User: What chemical problem does a binder face on this DUF4440 domain-containing protein from an unclassified Gemmatimonadota bacterium?

Target: MRSSPALIPITMLAAALACRPAPPAGLSDADRTALRAATDSFVQRVRRADWPAAAKLFGQTAVFMPTQQRAVTGQANIEAWMKAFPPISAFDVKVVSVDGGGDIAYMAGIYIMTITPPGGKPIVDTGKYLTVSRRQPDGSWPIVADIFNSDLAPPKH

Starting minibinder: MEYKLSFDELEKIEEEGEKEGLSDKEIGERIIEKFEKDNGDFSEEEKKLAEEAIDIYAEKDDEKREKFLKKMEKYKDSEFFHFLLIVVYLREF

Expert: The site lies mostly on strands, where nonpolar side chains such as the target's V96, I110, I112 and V124 mingle with polar ones such as D92, K94 and T126. A binder has to cover the greasy patches while leaving nearby polar groups with water or a hydrogen-bond partner. All structures and outcomes here are computed, not measured. Mutations are always in the binder, and the residues they contact are the target's.

User: With the starting design as the reference, what does K4N/L85Q do? K4 is in a loop with no lasting target contact, and L85, in helix 5, rests on I112 and T126.

Expert: Predicted binding is reduced, and the reference stays. The variant cannot be placed reliably, so its contacts are unknown. A polar amide probably covers I112 less well than leucine, though the two mutations are not separated.

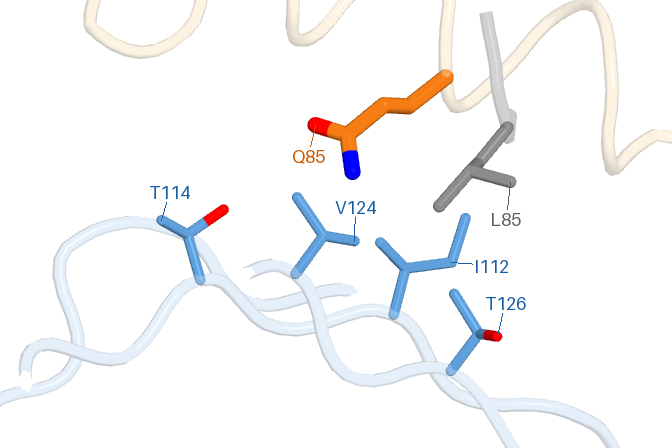
L85Q near the target's I112, T114, V124 and T126, with the old side chain gray, the new one orange and target residues blue. These views use one predicted model apiece and draw its polar contacts as dashes; a bond that most other predictions lack is treated as absent in the text.

User: What about E73K/K76R/E92R? E73, in helix 4, grazes L152 and A153. Of the two loop residues, K76 has no regular partner and E92 brushes K94, V96 and I110.

Expert: These are expected to hurt, and are dropped. No dependable binding arrangement emerges. Two charges are reversed, and arginine at binder position 92 might repel the target's K94, but no single mutation can be blamed.

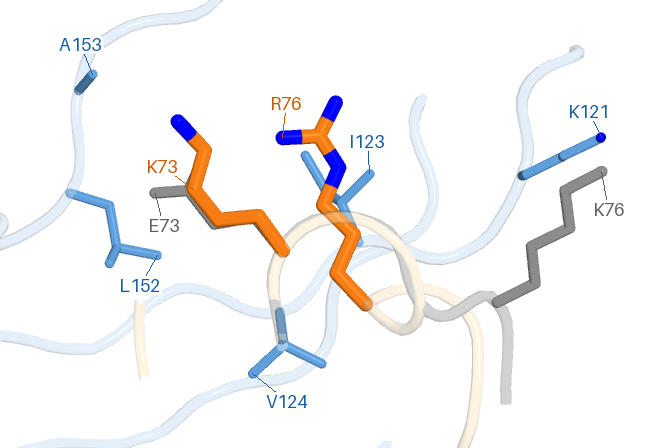
K76R and E73K, laid onto the earlier design's pose, near the target's I123, V124, L152 and A153.

User: And K4I/L5Y/L85Q? Loop residues K4 and L5 keep no hold on the target, while L85 lies against I112 and T126.

Expert: The combination is predicted to weaken binding and is set aside. Its placement is again uncertain. L85Q recurs with different companions, which strengthens the suspicion that this spot needs a nonpolar side chain.

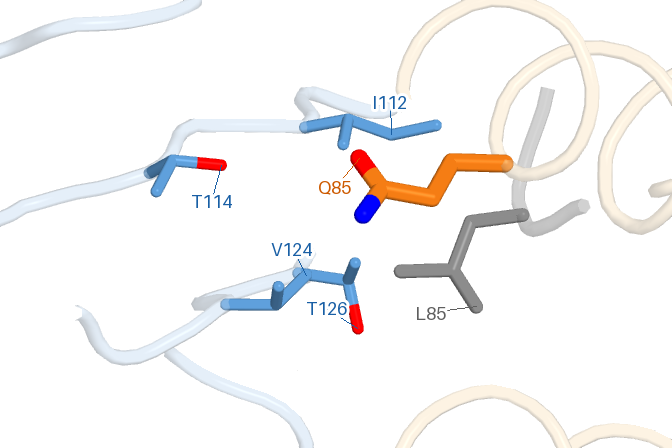
L85Q beside the target's I112, T114, V124 and T126.

User: How does K76R/I86M fare? K76 has no stable contact, and I86, in helix 5, only just reaches D92 and I112.

Expert: Predicted binding is improved, making this the new reference. R76 forms a backbone-to-backbone hydrogen bond with V124, also bonds to the backbones of V124 and A153, and leans on L152. M86 settles against D92 and I112, plausibly because its longer, flexible chain spans the gap. Either mutation could account for the gain.

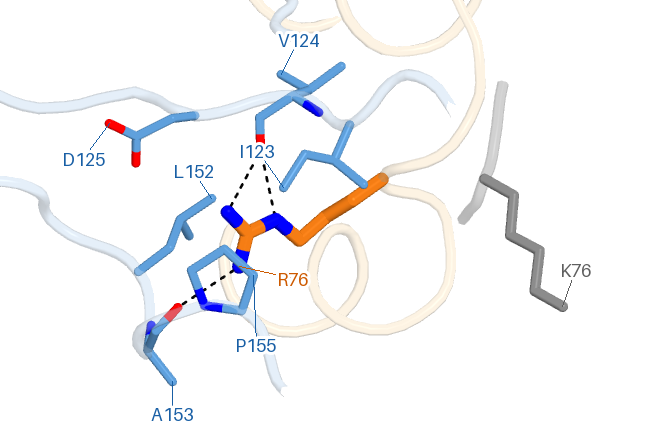
K76R, with the old binder laid onto the new pose, near the target's V124, L152 and A153.

User: What happens with E2K/E73Q? E2 is an unengaged loop residue. E73 now lies on L152 and hydrogen-bonds to the backbone of A153.

Expert: Predicted binding is essentially unchanged, so the reference stands. Q73 keeps both interactions, K2 finds no partner, and the binder's M1 gains contact with A90. Position 73 apparently does not need a negative charge for this role.

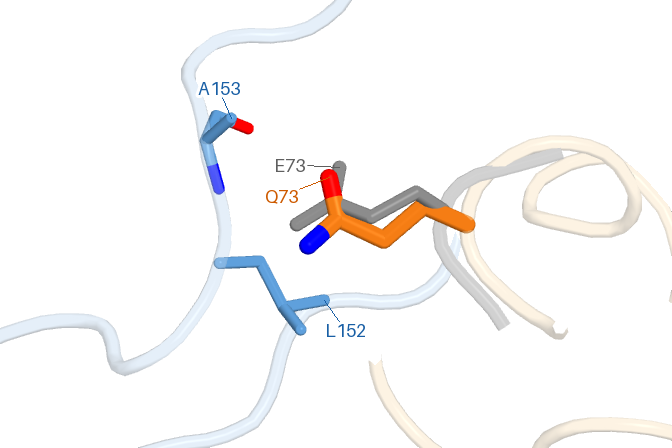
E73Q next to the target's L152 and A153.

User: Consider F7P/L69N/F93Y. F7, in helix 1, covers D92, V93, K94 and I112. L69, in helix 4, skims T126, and the terminal F93 rests on V96 and I110.

Expert: This is predicted to be severely damaging and is not kept. There is no trustworthy model of the complex. Proline removes a broad aromatic surface and can disrupt a helix, making F7P a plausible cause, though the other mutations may contribute.

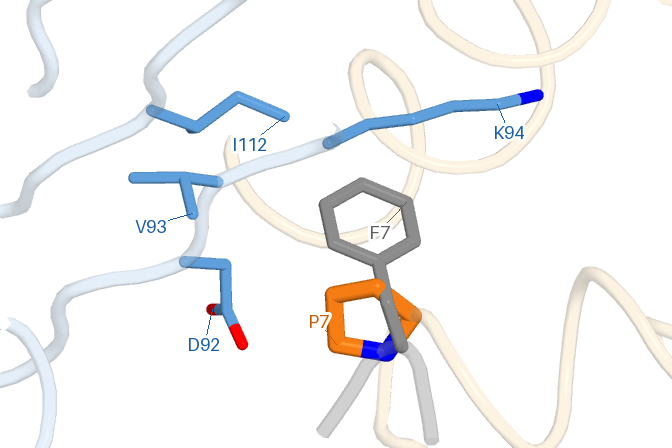
F7P against the target's D92, V93, K94 and I112.

User: What of R76Q/H82I/Y89W? R76 has its bonds to V124 and A153 and touches L152. In helix 5, H82 contacts A90, I112 and M113 and hydrogen-bonds to D92 and T114, while Y89 sits on I110.

Expert: Predicted binding is sharply reduced, so the reference holds. With the variant's position unresolved, only inference is possible. Isoleucine cannot supply histidine's side-chain hydrogen bonds, and tryptophan may crowd the surface around I110. The part played by losing arginine is unclear.

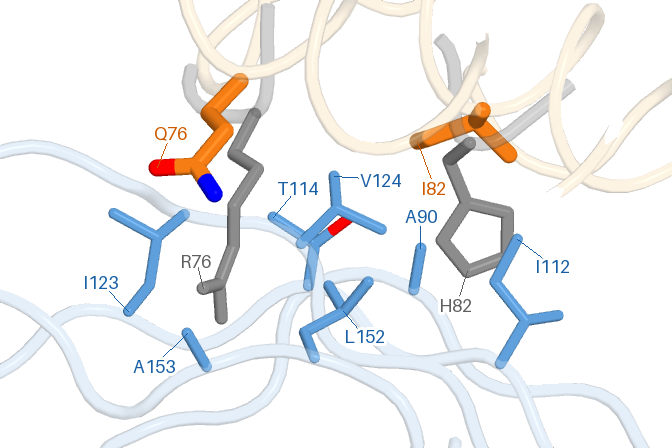
H82I and R76Q near the target's A90, I112, T114, V124, L152 and A153.

User: And R65K/E73Q/R76D? R65, in helix 4, has no persistent contact. E73 and R76 both touch L152 and bond to the backbone of A153, and R76 also bonds to V124.

Expert: The set is predicted to be advantageous and becomes the reference. Neither K65 nor D76 engages the target, and Q73 retains only its contact with L152. Elsewhere, the binder's S78 meets P122, and its Y89 gains contact with T126 and a hydrogen bond to D151. A shift in seating may explain the gain, though the mutated residues' own contacts do not. Arginine at 76 is evidently dispensable here.

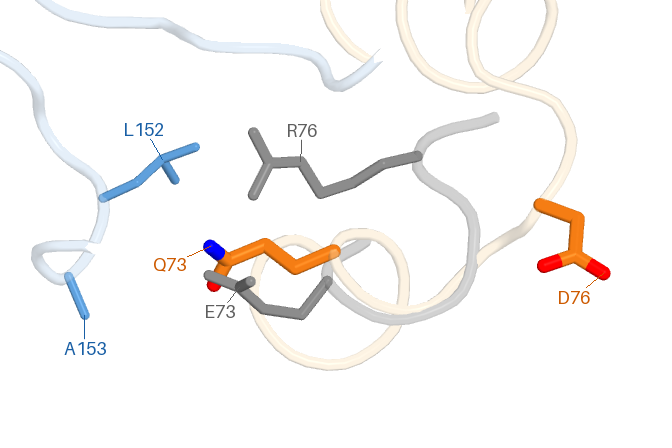
R76D and E73Q, with the old binder laid onto the new pose, near the target's L152 and A153.

User: What does F93Y do alone? F93 now nestles against V96 and A108.

Expert: It is predicted to be tolerated, with no clear gain, and is not adopted. Y93 only grazes V96, and the binder's Y89 loses its bond to D151. The added hydroxyl seems to find no useful partner in this arrangement.

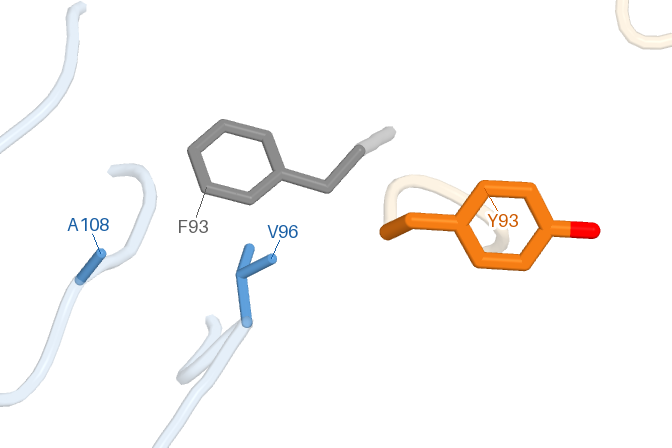
F93Y beside the target's V96 and A108.

User: How about E11W/L90A/F93W? E11, in helix 1, forms a salt bridge with K94. L90, in helix 5, hydrogen-bonds to K94 through its backbone, and F93 touches V96 and A108.

Expert: Together they are expected to hurt binding, and the reference remains. W11 gives up the salt bridge without finding another contact. A90 in the binder preserves the backbone bond, and W93 touches V96, A108 and G109. The lost charge pair is a possible cause, as is the smaller side chain at 90, but neither is isolated.

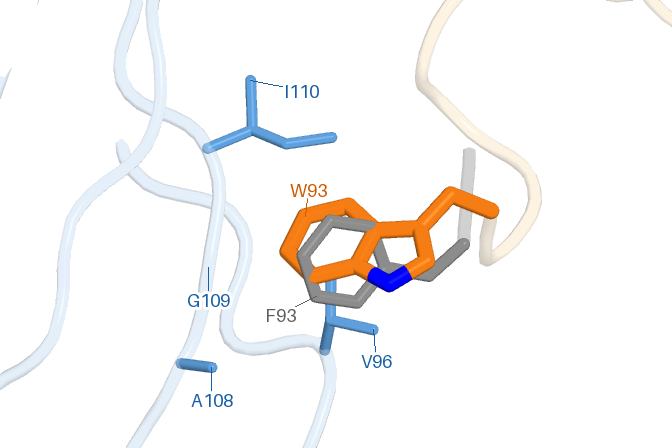
F93W near the target's V96, A108, G109 and I110.

User: What is the effect of F7H/L85Q/F93Y? F7 spans D92, V93, K94 and I112, L85 now covers I112, V124 and T126, and F93 meets V96 and A108.

Expert: They are predicted to weaken binding greatly and are discarded. No credible docked structure results. Since F93Y alone is tolerated, suspicion falls on F7H and L85Q, which both put more polar groups where nonpolar ones covered I112.

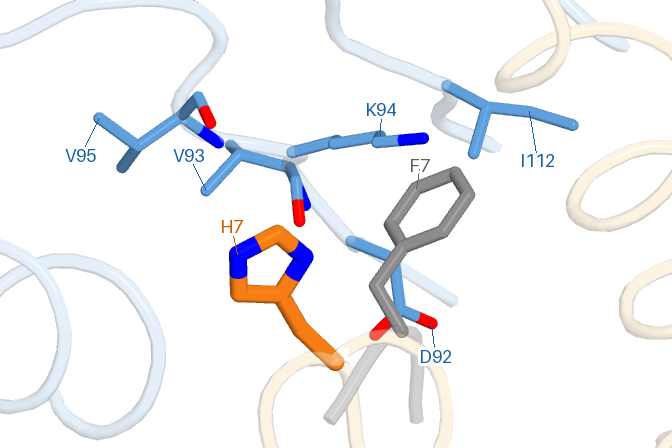
F7H among the target's D92, V93, K94 and I112.

User: And Y89Q by itself? Y89 lies against I110 and T126 and hydrogen-bonds to D151.

Expert: Predicted binding stays about level, and the reference is retained. Q89 still touches I110 but hydrogen-bonds to T126 in place of D151, while the binder's F93 picks up G109. One polar contact may simply compensate for the other.

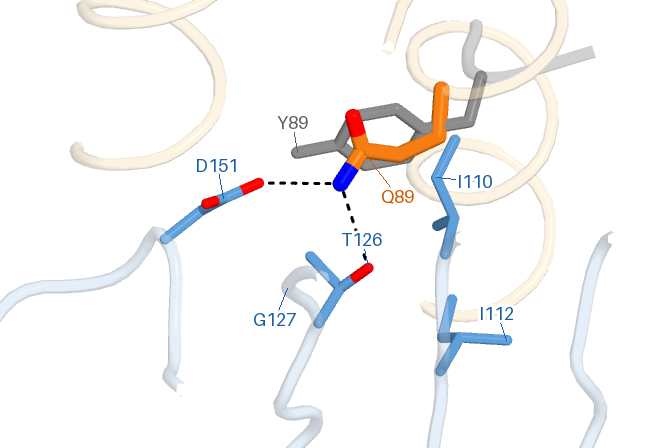
Y89Q near the target's I110, I112, T126 and D151.

User: What about I32V/F81A/F93Y? I32, in helix 2, makes no regular target contact. F81, in helix 5, rests on V124, and F93 on V96 and A108.

Expert: This trio is expected to help, and it takes over as the reference. V32 stays out of the interface, A81 hardly reaches V124, and Y93 contacts V96 and I110 and hydrogen-bonds to the backbone of G109. The binder's H82 now touches V124, its Q73 pairs backbones with V124, and its L69 meets T126. Meanwhile its S78 leaves P122 and its L85 leaves I112. Removing the ring at 81 may let the binder settle differently, but the credit cannot be divided.

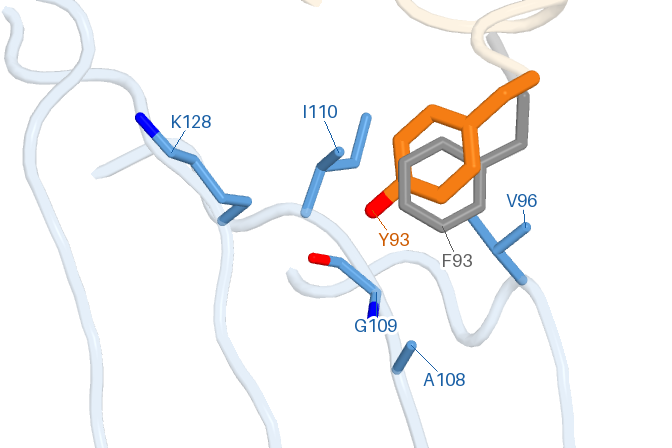
F93Y with the target's V96, A108, G109, I110 and K128.

User: What does Y89Q do in this background? Here Y89 touches I110 and hydrogen-bonds to both T126 and D151.

Expert: Now it is predicted to strengthen binding, and it joins the reference. Q89 keeps all three partners and adds I112. The binder's L85 regains I112 and its Q73 and K74 reach P155, although its Y93 loses I110. The slimmer glutamine may allow a closer fit while serving both polar partners. In the earlier background it bonded only to T126, which could explain why it brought no gain there.

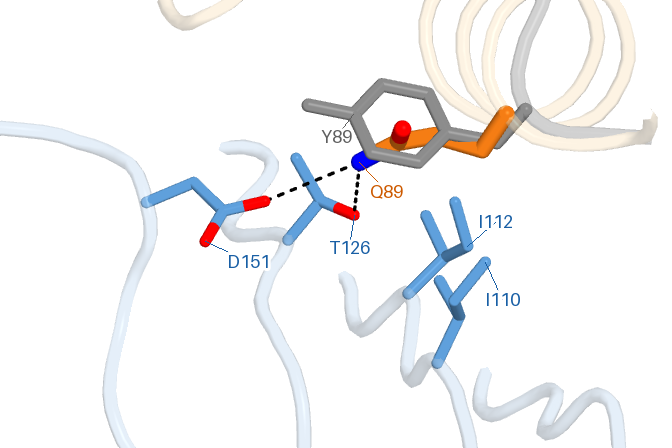
Y89Q beside the target's I110, I112, T126 and D151.

User: And L85I? L85 sits across I112, V124 and T126.

Expert: Predicted binding is more or less unchanged, so leucine stays. I85 covers the same three residues, though the binder's L69 loses L152. Nonpolar bulk seems to matter more here than the exact branching.

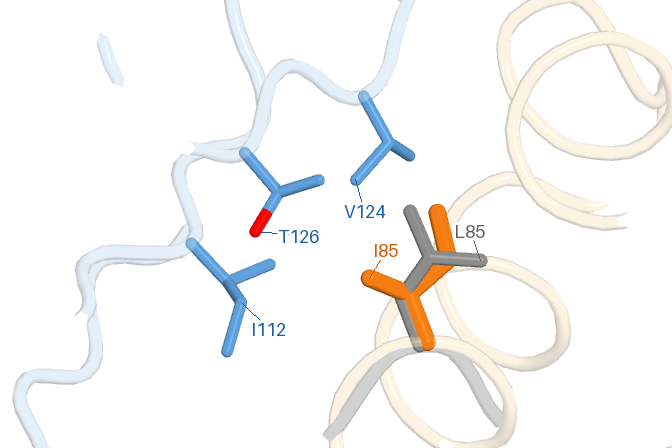
L85I against the target's I112, V124 and T126.

User: What about K60D/L85I? K60 is a loop residue without a consistent partner, and L85 contacts I112, V124 and T126.

Expert: The pair is predicted to be tolerated, without displacing the reference. D60 remains unengaged and I85 keeps the same contacts. The charge reversal probably matters little because it falls outside the interface.

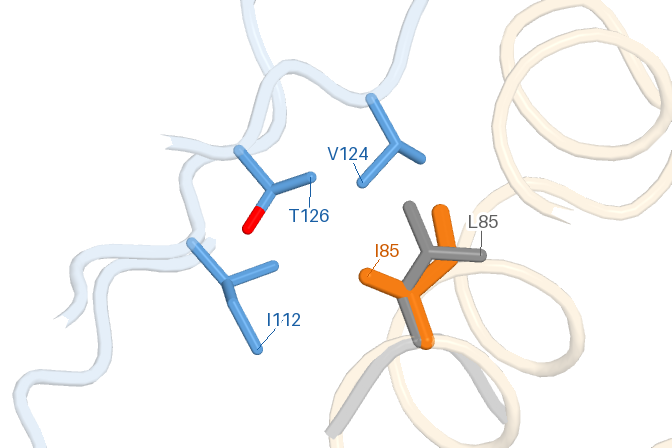
L85I, from the K60D/L85I variant, near the target's I112, V124 and T126.

User: Which design is best overall?

Expert: The one carrying I32V/R65K/E73Q/K76D/F81A/I86M/Y89Q/F93Y relative to the start. Its predicted binding is greatly improved, and its interface is modelled with confidence.

Its sequence is: MEYKLSFDELEKIEEEGEKEGLSDKEIGERIVEKFEKDNGDFSEEEKKLAEEAIDIYAEKDDEKKEKFLKKMQKYDDSEFAHFLLMVVQLREY

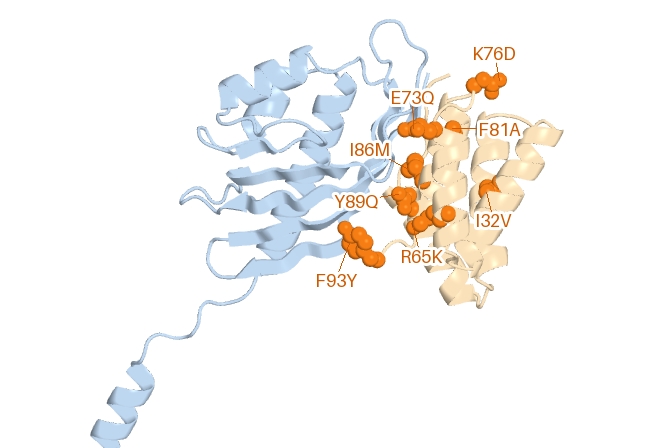
The whole final complex, with the target pale blue, the binder pale orange and side chains that differ from the start as orange spheres.

User: What does this target want from a binder?

Expert: The predictions favor nonpolar cover around the target's I112, edged with hydrogen bonds. On the binder, that means phenylalanine at 7, leucine or isoleucine at 85, and probably methionine at 86. H82 supplies bonds to D92 and T114, and glutamine at 89 is favored when it reaches both T126 and D151. Phenylalanine or tyrosine at 93 covers V96. The binder's L69, Q73 and K74 extend the interface to the loop bearing L152 and P155, and backbone bonds from its Q73 and L90 hold V124 and K94. Neither arginine at 76 nor a ring at 81 appears necessary.

The predictions argue against proline or histidine at 7, glutamine at 85, and removing the hydrogen-bonding side chain at 82. They also suggest caution with added positive charge, or a lost acid, near the target's K94. Each of these warnings rests on mutations made in combination, so it is firmer for the set than for any one residue.